# Grease and Charge on One Small Face: A Nanobody Against a FeoA-like Domain

How does a binder grip a surface that is oily in one spot and charged in the next? This site mixes leucines, a phenylalanine and a tyrosine with arginines, glutamates and an aspartate, and a glycine-bearing strand runs alongside. Greasy side chains want to be covered, charged ones want a partner of opposite sign, and a binder must serve both at once.

The target is the ferrous iron transporter FeoA-like domain-containing protein from unclassified Sulfurovum. The binder is a nanobody. All structures and outcomes here are computed from modelled interfaces; none is measured at the bench.

Target sequence: MLLNELDENTKAVITSINAGRELKSRLYSFGLTKGKEFKVKRYSLNKNVVEIEVDRSLVGLRRGESEKIEVEIIS

Starting nanobody: EVQLVESGGGLVQPGGSLRLSCAASGYTSSILVMGWYRQAPGKGREFVAAINRGGSTYYADSVKGRFTISRDNSKNTVYLQMNSLRAEDTAVYYCAAFSSSISGNDYWGQGTQVTVSS

A model of the two together, with the target as the first chain:
């Protein structure tokens, strides 16, 4: 399932990143790699932005980014 | 605005070491991630290493175990210690700083050349 399909407060793990080289590199610099665990904190009103917590830091992702990240729910 | 100034590049033999520095100035309170990218001739820029505000570090697989990123918060400066250098590490190394959004503001230095030549 895709990261932007998760409900708020869901914990998940990244299973795949289906992005071009530049977006992949940007995600890697924020620690978003295969096998990384994170928690969905909140969505913007229109759900175009999801804020996730990874390594105790909050990172915002737009739909164009979050829809390219495959995940599995942990809890 | 944030300004980033790199230093420490140069010519080194394979197996050698270099330490890069990146000093940030200006409005730095919004920066979540600082790190290093590199660009070899004819290729796109690629991620090397990053450190977030909380101290967590991230590395490209190609440099894990050889490069170490660190930060001196009192100076708004990050360092990249590069050990066991190889010819494929030859590139222009850019310091980068990013806000808390993947598509948010980004700031880039002008780059410092690292050349590993046998």
């Amino acid at each position: 399932m895709l990261l932007n399909e998760l409900d708020e407060n869901t914990k998940a793990v990244i299973t795949s990143i289906n992005a071009g080289r530049e977006l992949k590199s940007r995600l890697y610099s924020f620690g978003l790699t295969k096998g990384k665990e994170f928690k969905v904190k909140r969505y913007s009103l229109n759900k175009n932005v999801v804020e996730i917590e990874v390594d105790r830091s909050l990172v915002g992702l737009r739909r164009g980014e979050s829809e390219k990240i495959e995940v599995e729910i942990i809890s | 605005e944030v300004q980033l100034v790199e230093s420490g590049g140069g010519l080194v033999q394979p197996g050698g070491s270099l330490r890069l520095s990146c000093a940030a100035s200006g409005y730095t309170s919004s920066i979540l991630v600082m790190g290093w990218y590199r660009q070899a001739p004819g290729k796109g820029r690629e991620f090397v290493a990053a450190i977030n505000r909380g101290g967590s570090t991230y590395y490209a697989d190609s440099v894990k175990g050889r490069f170490t990123i660190s930060r001196d918060n009192s100076k708004n400066t990050v360092y990249l210690q590069m050990n066991s250098l190889r010819a494929e590490d030859t590139a222009v190394y850019y310091c980068a700083a990013f806000s808390s959004s993947i598509s948010g503001n980004d700031y880039w230095g002008q780059g410092t050349q690292v050349t590993v030549s046998s």

Numbering runs sequentially along each chain, not by an antibody scheme. Each variant is compared with the incumbent, the best design so far. Try to answer each question before reading on.

## I102V

Binder Ile102, in CDR3, lies against target Leu27, Phe30, Val59, Leu61 and Glu65, and its backbone hydrogen-bonds to Arg26 and Gly60. I'd be much obliged if you could tell me whether I102V improves the affinity of this binder for the target.

Yes, predicted affinity improves, and the variant becomes the incumbent. Val102 keeps both backbone links and every side-chain neighbor except Val59, while binder Asp106 now also rests against Arg26. Valine is slightly smaller but just as greasy; the contacts change too little to explain the gain.

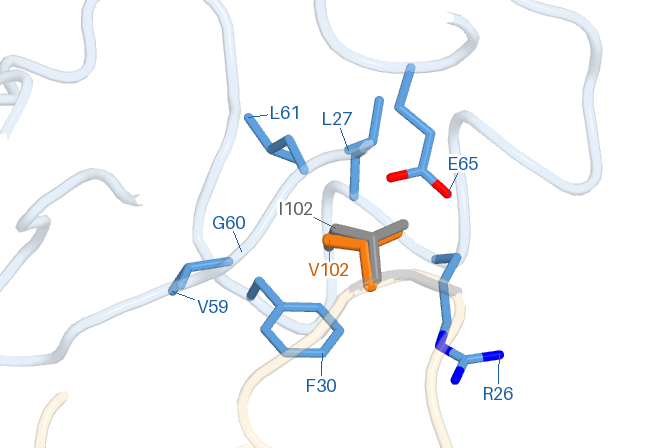
I102V in close-up, with the old side chain gray, the new one orange, and target residues including Arg26, Phe30, Leu61 and Glu65 blue. The close-ups each come from a single predicted structure, whose polar contacts are dashed; the text goes by what most predictions agree on, which may be fewer bonds.

## S103R

Binder Ser103, in CDR3, hydrogen-bonds to target Arg62 and Glu65 and sits against Arg62. Would the S103R variant outcompete the incumbent for the target?

No, plausibly it would lose, and the predicted gap is large. The incumbent stays. Arg103 ends up close to Arg62, and two positive charges repel, which probably hurts. Elsewhere, binder Leu32 loses Ser57, Ser100 loses its backbone link to Gly60, and Asp106 no longer rests against Arg26.

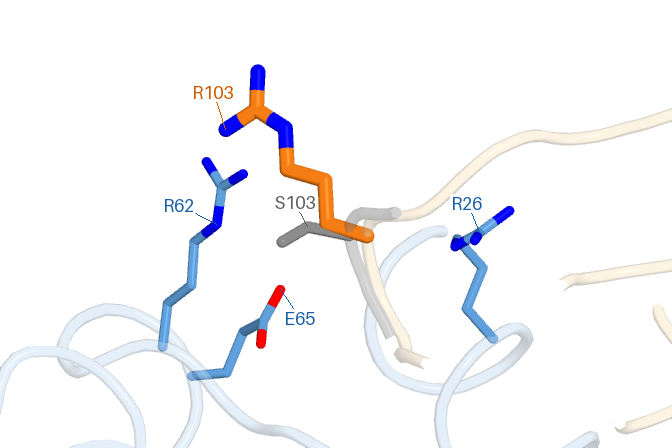
S103R in close-up, with target Arg26, Arg62 and Glu65.

## S101Y

Binder Ser101, in CDR3, only grazes target Arg26, Phe30 and Gly60. Describe the change in predicted affinity resulting from S101Y.

Predicted affinity rises, and this variant is the new incumbent. Tyr101 lies against Val49 and Gly60. Val102 gains contact with Arg26, while Ser103 gives up its contact with Arg62 but keeps its hydrogen bonds. The likely reason is size: a broad aromatic side chain covers surface that a small serine cannot.

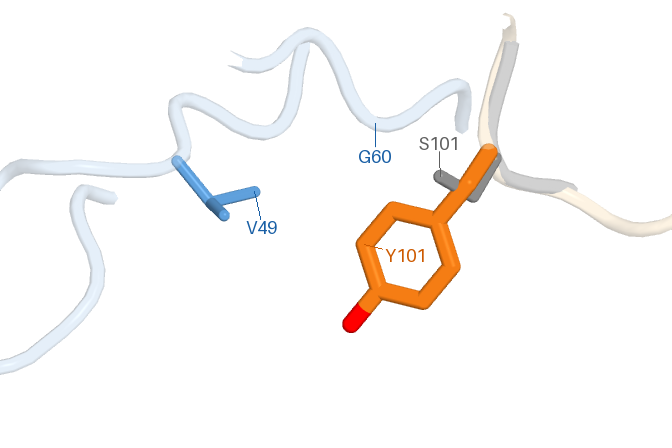
S101Y in close-up, with target Val49 and Gly60.

## S100A

Binder Ser100, in CDR3, pairs with target Gly60, backbone to backbone. Does the S100A variant weaken or strengthen the association of the binder with the target?

It does neither, by prediction: the two designs rank about the same, and the incumbent is retained. Ala100 keeps the backbone pairing with Gly60. Since that link does not depend on the side chain, losing serine's hydroxyl apparently costs little.

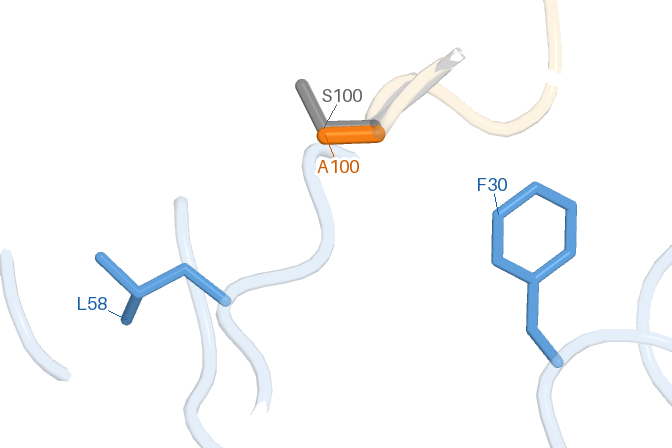
S100A in close-up, with target Phe30 and Leu58.

## S100D with G104T

This variant puts an acid at position 100, where the backbone pairs with target Gly60, and a threonine at position 104, where Gly104 just brushes Arg26. Is the pair S100D and G104T deleterious to binding of the target?

Yes, deleterious, and the predicted loss is large; the incumbent stands. Asp100 keeps the Gly60 pairing, but Thr104 has no lasting contact. Neighboring Val102 loses its backbone hydrogen bond to Arg26 and its contacts with Arg26 and Leu27, gaining only Arg62. That disturbance probably matters, though neither swap can be blamed separately.

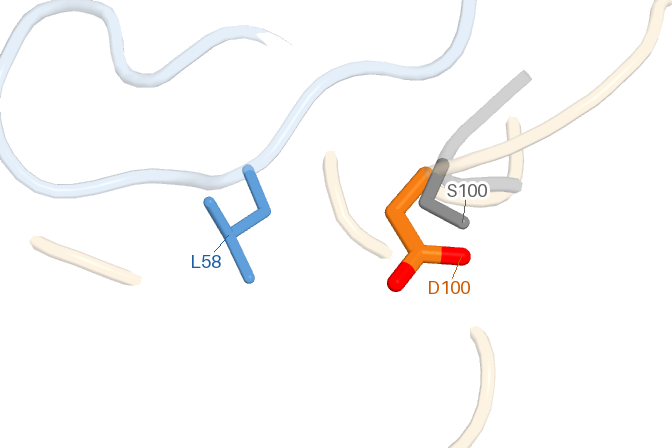
S100D in close-up, with target Leu58.

## L32K with S103G

Binder Leu32, in CDR1, covers part of target Phe30. Ser103 hydrogen-bonds to Arg62 and Glu65, and its backbone also bonds to Glu65. Would L32K together with S103G be a step backward for this binder?

No, more like standing still: the prediction puts the two level, and the incumbent is kept. Lys32 finds no lasting partner, and Gly103 retains only the backbone bond to Glu65. Either the lost contacts count for little or the two swaps offset each other; the pair cannot say which.

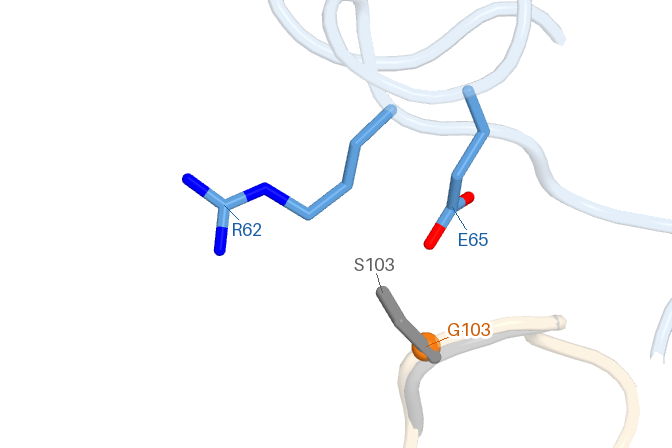
S103G in close-up, with target Arg62 and Glu65.

## Y58G with F98Y

Binder Tyr58, in CDR2, lies against target Phe30, Gly31 and Asp55 and hydrogen-bonds to Asp55. Phe98, in CDR3, covers Arg26, Ser29 and Phe30. I'd be much obliged if you could tell me whether Y58G plus F98Y improves the affinity of this binder for the target.

No, predicted affinity drops, and steeply. The incumbent remains. The model does not settle on a trustworthy arrangement, so no new contacts can be read. Removing one aromatic side chain and adding a polar hydroxyl to another may both contribute, but this pairing cannot divide the blame.

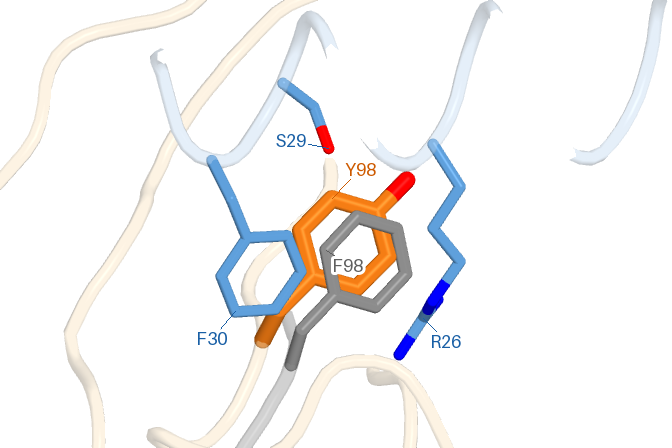
F98Y in close-up, with target Arg26, Ser29 and Phe30.

## S103R with D106E

Ser103 still hydrogen-bonds to target Arg62 and Glu65, with a further backbone bond to Glu65. Asp106, also in CDR3, forms a salt bridge with Arg26 and rests against it. Would the variant carrying S103R and D106E outcompete the incumbent for the target?

Yes, plausibly it would, by prediction, and it takes over as the incumbent. Arg103 now forms a salt bridge with Glu22 and lies along Glu65, although it also sits near the like-charged Arg26. Glu106 keeps the salt bridge to Arg26. Binder Asn52 loses a hydrogen bond to Ser57. The new pairing of opposite charges likely helps. S103R fared badly earlier, but that background lacked both Tyr101 and Glu106, so neither can be singled out as what changed its fortunes.

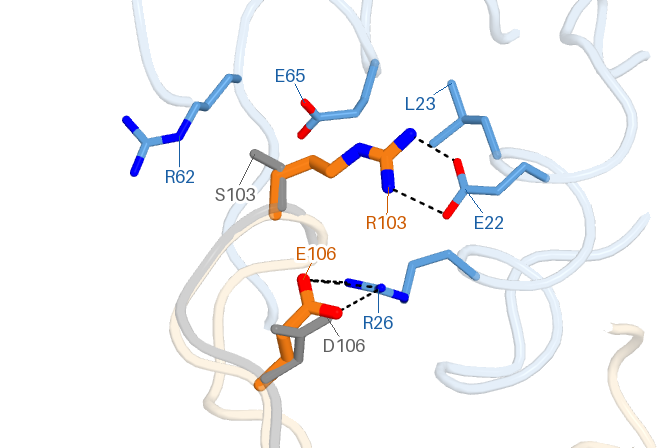
S103R and D106E in close-up, with target Glu22, Arg26, Arg62 and Glu65.

## Y58P

Tyr58 touches target Phe30, Gly31 and Asp55, with a hydrogen bond to Asp55. Describe the change in predicted affinity resulting from Y58P.

Predicted affinity falls, by a wide margin, and the incumbent holds its place. Pro58 reaches only Ser29 and Gly31. Binder Ser56 picks up a hydrogen bond to Asp55, but Tyr37 loses contact with Ser25 and Phe47 loses its backbone bond there. Proline offers neither tyrosine's aromatic surface nor its hydroxyl, the probable source of the loss.

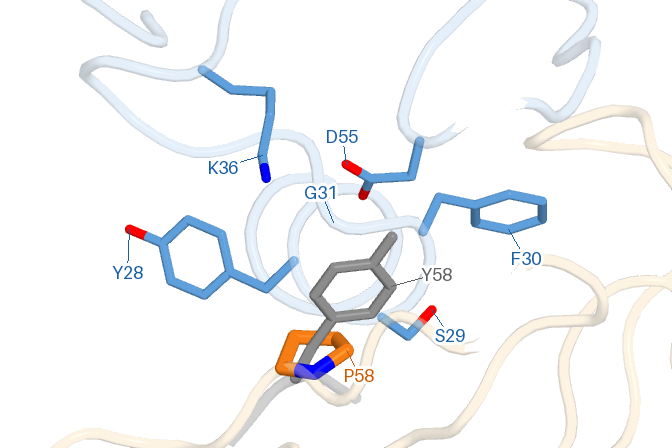
Y58P in close-up, with target Ser29, Phe30, Gly31 and Asp55.

## Y101I with R103S

Tyr101 lies against target Val49 and Gly60; Arg103 pairs with Glu22 and lies along Glu65, near Arg26. Does the variant with Y101I and R103S weaken or strengthen the association of the binder with the target?

It weakens it greatly, according to the model, so the incumbent is unchanged. Ile101 takes over much of Val102's role, bonding to Arg26 through its backbone and touching Arg26, Leu27, Phe30, Val59, Leu61 and Glu65. Ser103 merely skims Arg26. Ser100 loses its link to Gly60, Val102 trades Leu27 for Arg62, Phe47 loses its backbone bond to Ser25, and Asn52 regains Ser57. The loop seems to have shifted, giving up the Glu22 salt bridge; the swaps' shares remain unknown.

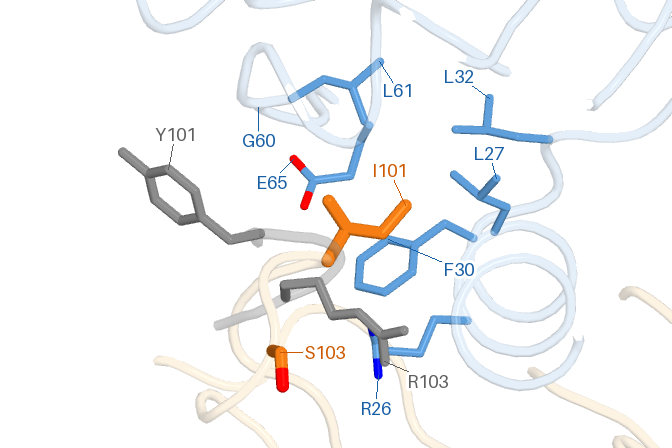
Y101I and R103S in close-up, the old binder laid onto the new pose, with target Arg26, Phe30, Leu61 and Glu65.

## F98L

Phe98 covers target Arg26, Ser29 and Phe30. Is F98L deleterious to binding of the target?

Yes, deleterious, by a plain margin in the prediction; the incumbent stays. Leu98 still meets Arg26 and Phe30 but loses Ser29. Leucine is greasy yet smaller and not aromatic, so it probably covers this patch less well.

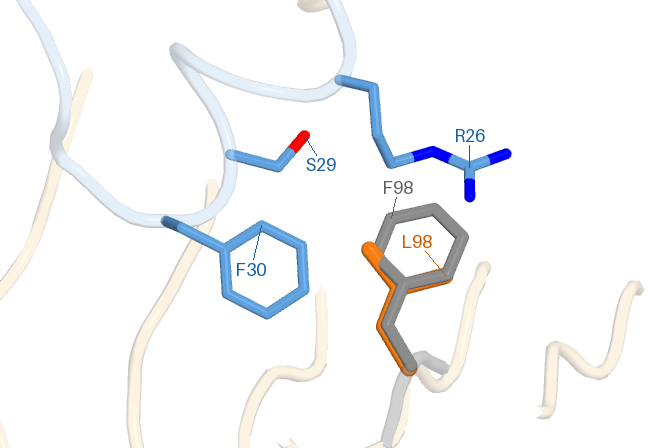
F98L in close-up, with target Arg26, Ser29 and Phe30.

## Y58G

Here glycine replaces Tyr58 by itself, removing the side chain that meets target Phe30, Gly31 and Asp55 and hydrogen-bonds to Asp55. Would Y58G be a step backward for this binder?

Yes, predicted binding worsens severely, and the incumbent is kept. Gly58 makes no lasting contact, and Phe47 loses its backbone bond to Ser25. With no side chain, glycine can replace neither the aromatic cover nor the polar link, which likely explains the fall.

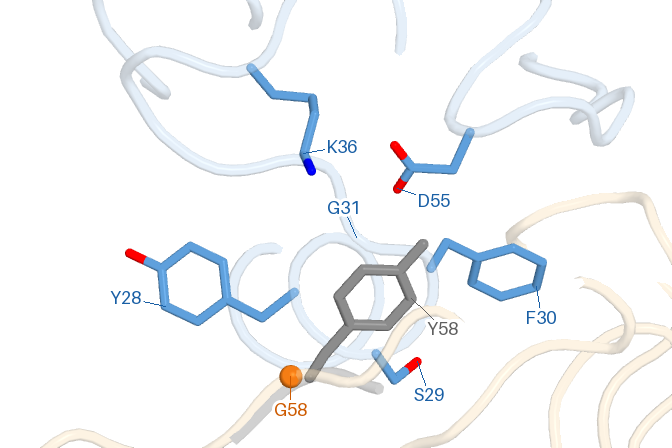
Y58G in close-up, with target Phe30, Gly31 and Asp55.

## F98Y

Now Phe98, the cover over target Arg26, Ser29 and Phe30, gains a hydroxyl with no other swap. I'd be much obliged if you could tell me whether F98Y improves the affinity of this binder for the target.

No, predicted affinity drops, again by a large amount, leaving the incumbent in place. The modelled arrangement is too uncertain to read contacts from. Tyrosine is still aromatic, so the added size and polarity of its hydroxyl are the likely trouble.

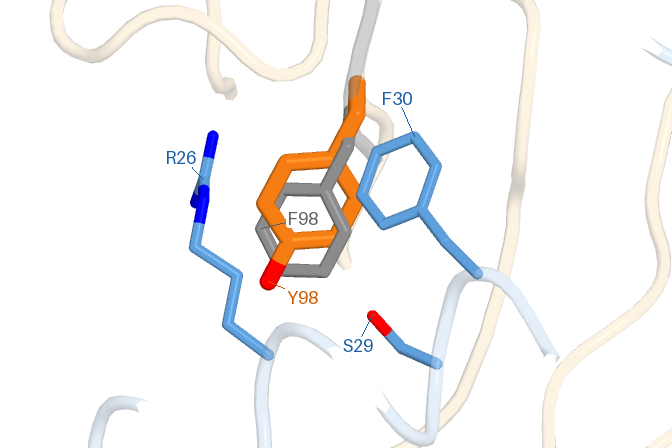
F98Y in close-up, with target Arg26, Ser29 and Phe30.

## Y58D

This swap puts an acid where Tyr58 touches target Phe30 and Gly31 and hydrogen-bonds to Asp55. Would the Y58D variant outcompete the incumbent for the target?

No, plausibly it would lose, with a large predicted deficit; the incumbent continues. No dependable pose emerges, so the new contacts are unknown. Asp58 lacks the aromatic surface and would bring a negative charge toward the negative Asp55, a likely double penalty.

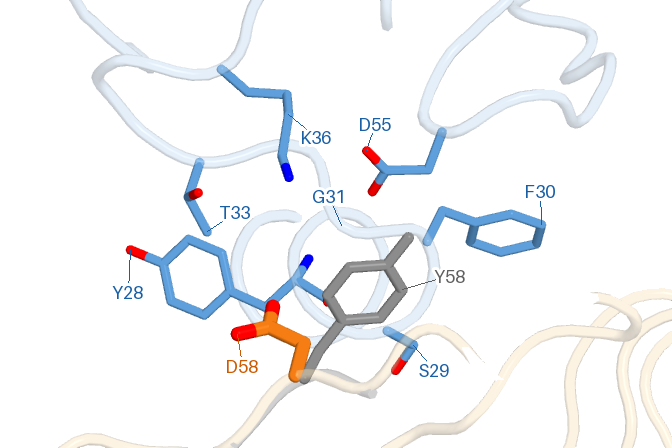
Y58D in close-up, the variant laid onto the earlier design's pose, with target Phe30, Gly31 and Asp55.

## A50L

Binder Ala50, in CDR2, sits against target Ser29. Describe the change in predicted affinity resulting from A50L.

Predicted affinity falls sharply, and the incumbent is retained. The model gives no reliable placement for this variant. Leucine is much bulkier than alanine, so crowding near Ser29 is a reasonable guess, but there are no contacts to confirm it.

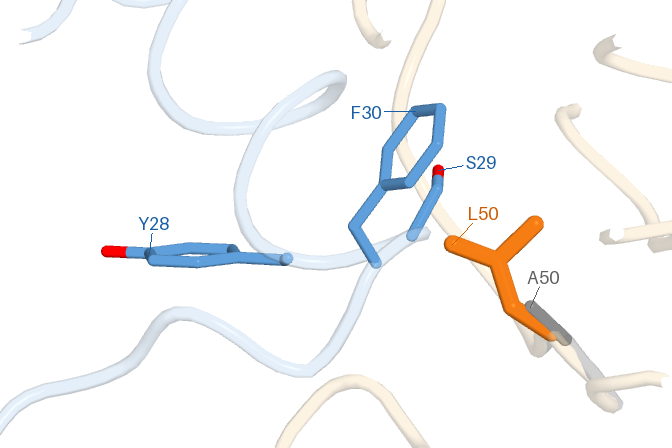
A50L in close-up, the variant laid onto the earlier design's pose, with target Tyr28, Ser29 and Phe30.

## E106N

Glu106 holds target Arg26 in a salt bridge. Does the E106N variant weaken or strengthen the association of the binder with the target?

It weakens it, by prediction, to a plain rather than drastic degree, and the incumbent stays. Asn106 has only a glancing contact with Arg26, though Arg103 gains a backbone hydrogen bond to Arg62. Asparagine is polar but uncharged, so the lost salt bridge is the probable cause.

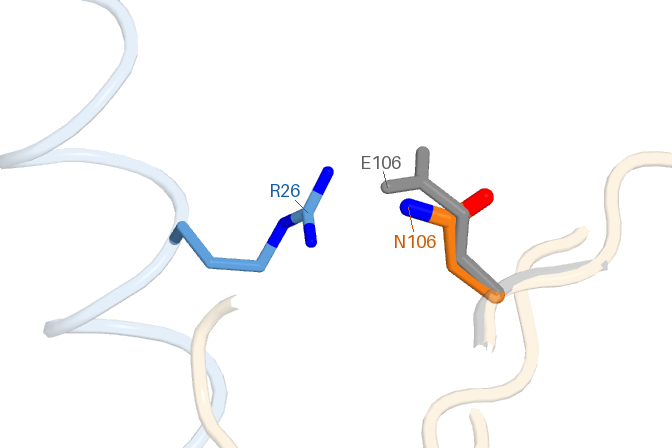
E106N in close-up, with target Arg26.

## R103G

Arg103 pairs with target Glu22 and lies along Glu65, with Arg26 uncomfortably near. Is R103G deleterious to binding of the target?

Yes, deleterious, and plainly so in the prediction; the incumbent is unchanged. Gly103 bonds through its backbone to Arg62 and Glu65, but it cannot reproduce the salt bridge to Glu22. Losing that charge pairing probably outweighs any relief from the repulsion near Arg26.

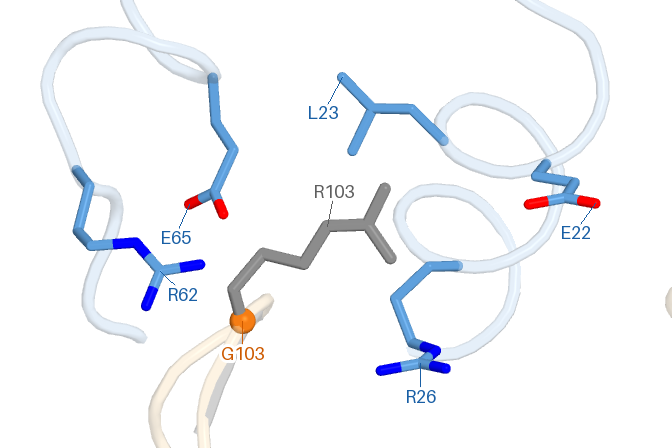
R103G in close-up, with target Glu22, Arg26, Arg62 and Glu65.

## Y101F with R103L

Tyr101 lies against target Val49 and Gly60, and Arg103 still has its salt bridge to Glu22 and contact with Glu65. Would Y101F and R103L together be a step backward for this binder?

Yes, predicted binding worsens, and heavily; the incumbent keeps its place. Phe101 touches the same two residues as before. Leu103 meets Leu23, Arg26 and Glu65 and gains a backbone bond to Arg62, but leaves Glu22 without its charged partner. Asn52 regains its bond to Ser57 while Phe47 loses its backbone bond to Ser25. The missing charge may contribute, but the contacts do not fully explain so large a fall, and the swaps are not separated.

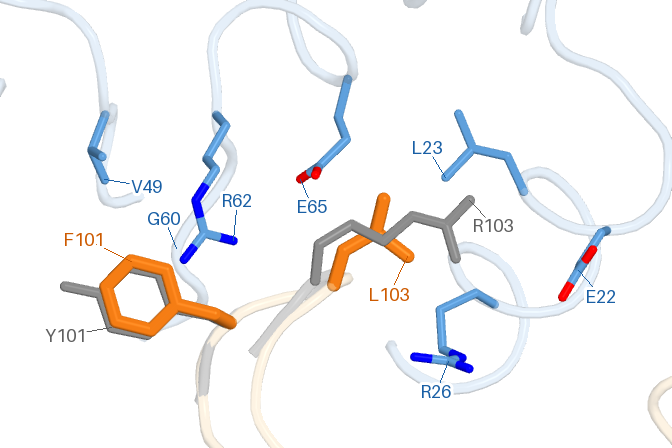
Y101F and R103L in close-up, with target Glu22, Leu23, Val49, Gly60 and Glu65.

## The design that stands

The last incumbent is the overall best: the starting nanobody with S101Y, I102V, S103R and D106E. It is predicted to be far better than the start, with a confidently modelled interface. Whether it truly binds is unknown.

Final nanobody: EVQLVESGGGLVQPGGSLRLSCAASGYTSSILVMGWYRQAPGKGREFVAAINRGGSTYYADSVKGRFTISRDNSKNTVYLQMNSLRAEDTAVYYCAAFSSYVRGNEYWGQGTQVTVSS

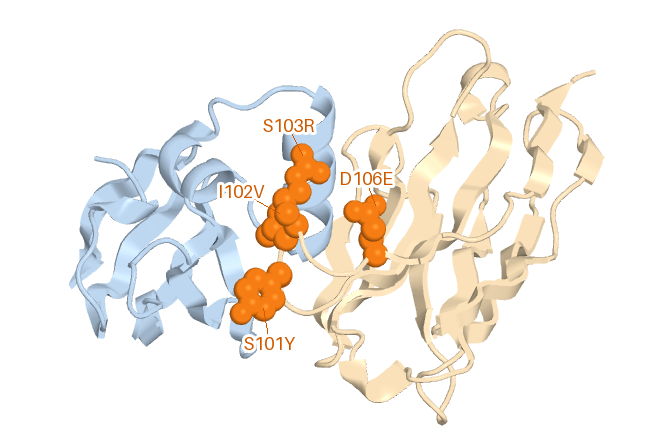
The whole final complex, target pale blue and binder pale orange, with the side chains that differ from the start as orange spheres.

## What this target wants from a binder

The predictions favor aromatic cover around target Phe30. Position 58 wants tyrosine, which adds a hydrogen bond to Asp55; glycine, proline and aspartate all fare far worse. Position 98 wants phenylalanine: leucine is worse, and tyrosine much worse. At position 50, keep alanine and avoid the bulk of leucine.

In CDR3, the predictions favor valine over isoleucine at 102, amid the greasy patch, though the contacts do not say why. Tyrosine beats serine at 101 by covering Val49 and Gly60. Isoleucine and phenylalanine appear there only in losing pairs, so their own effects stay open. Position 100 works mainly through its backbone: alanine is tolerated, while aspartate is tested only alongside G104T, in a poor variant.

Charge must be matched to its surroundings. An acid at 106 suits Arg26, and neutral asparagine is worse. Arginine at 103 is favored when it reaches Glu22, in a design that also has Tyr101 and Glu106; without those two, it sits by Arg62 and does badly. Position 32 looks forgiving, but lysine there is tested only together with S103G.

The broad lesson is to cover the grease with well-fitted aromatics, give each charge an opposite partner, and judge a swap in the context of its neighbors.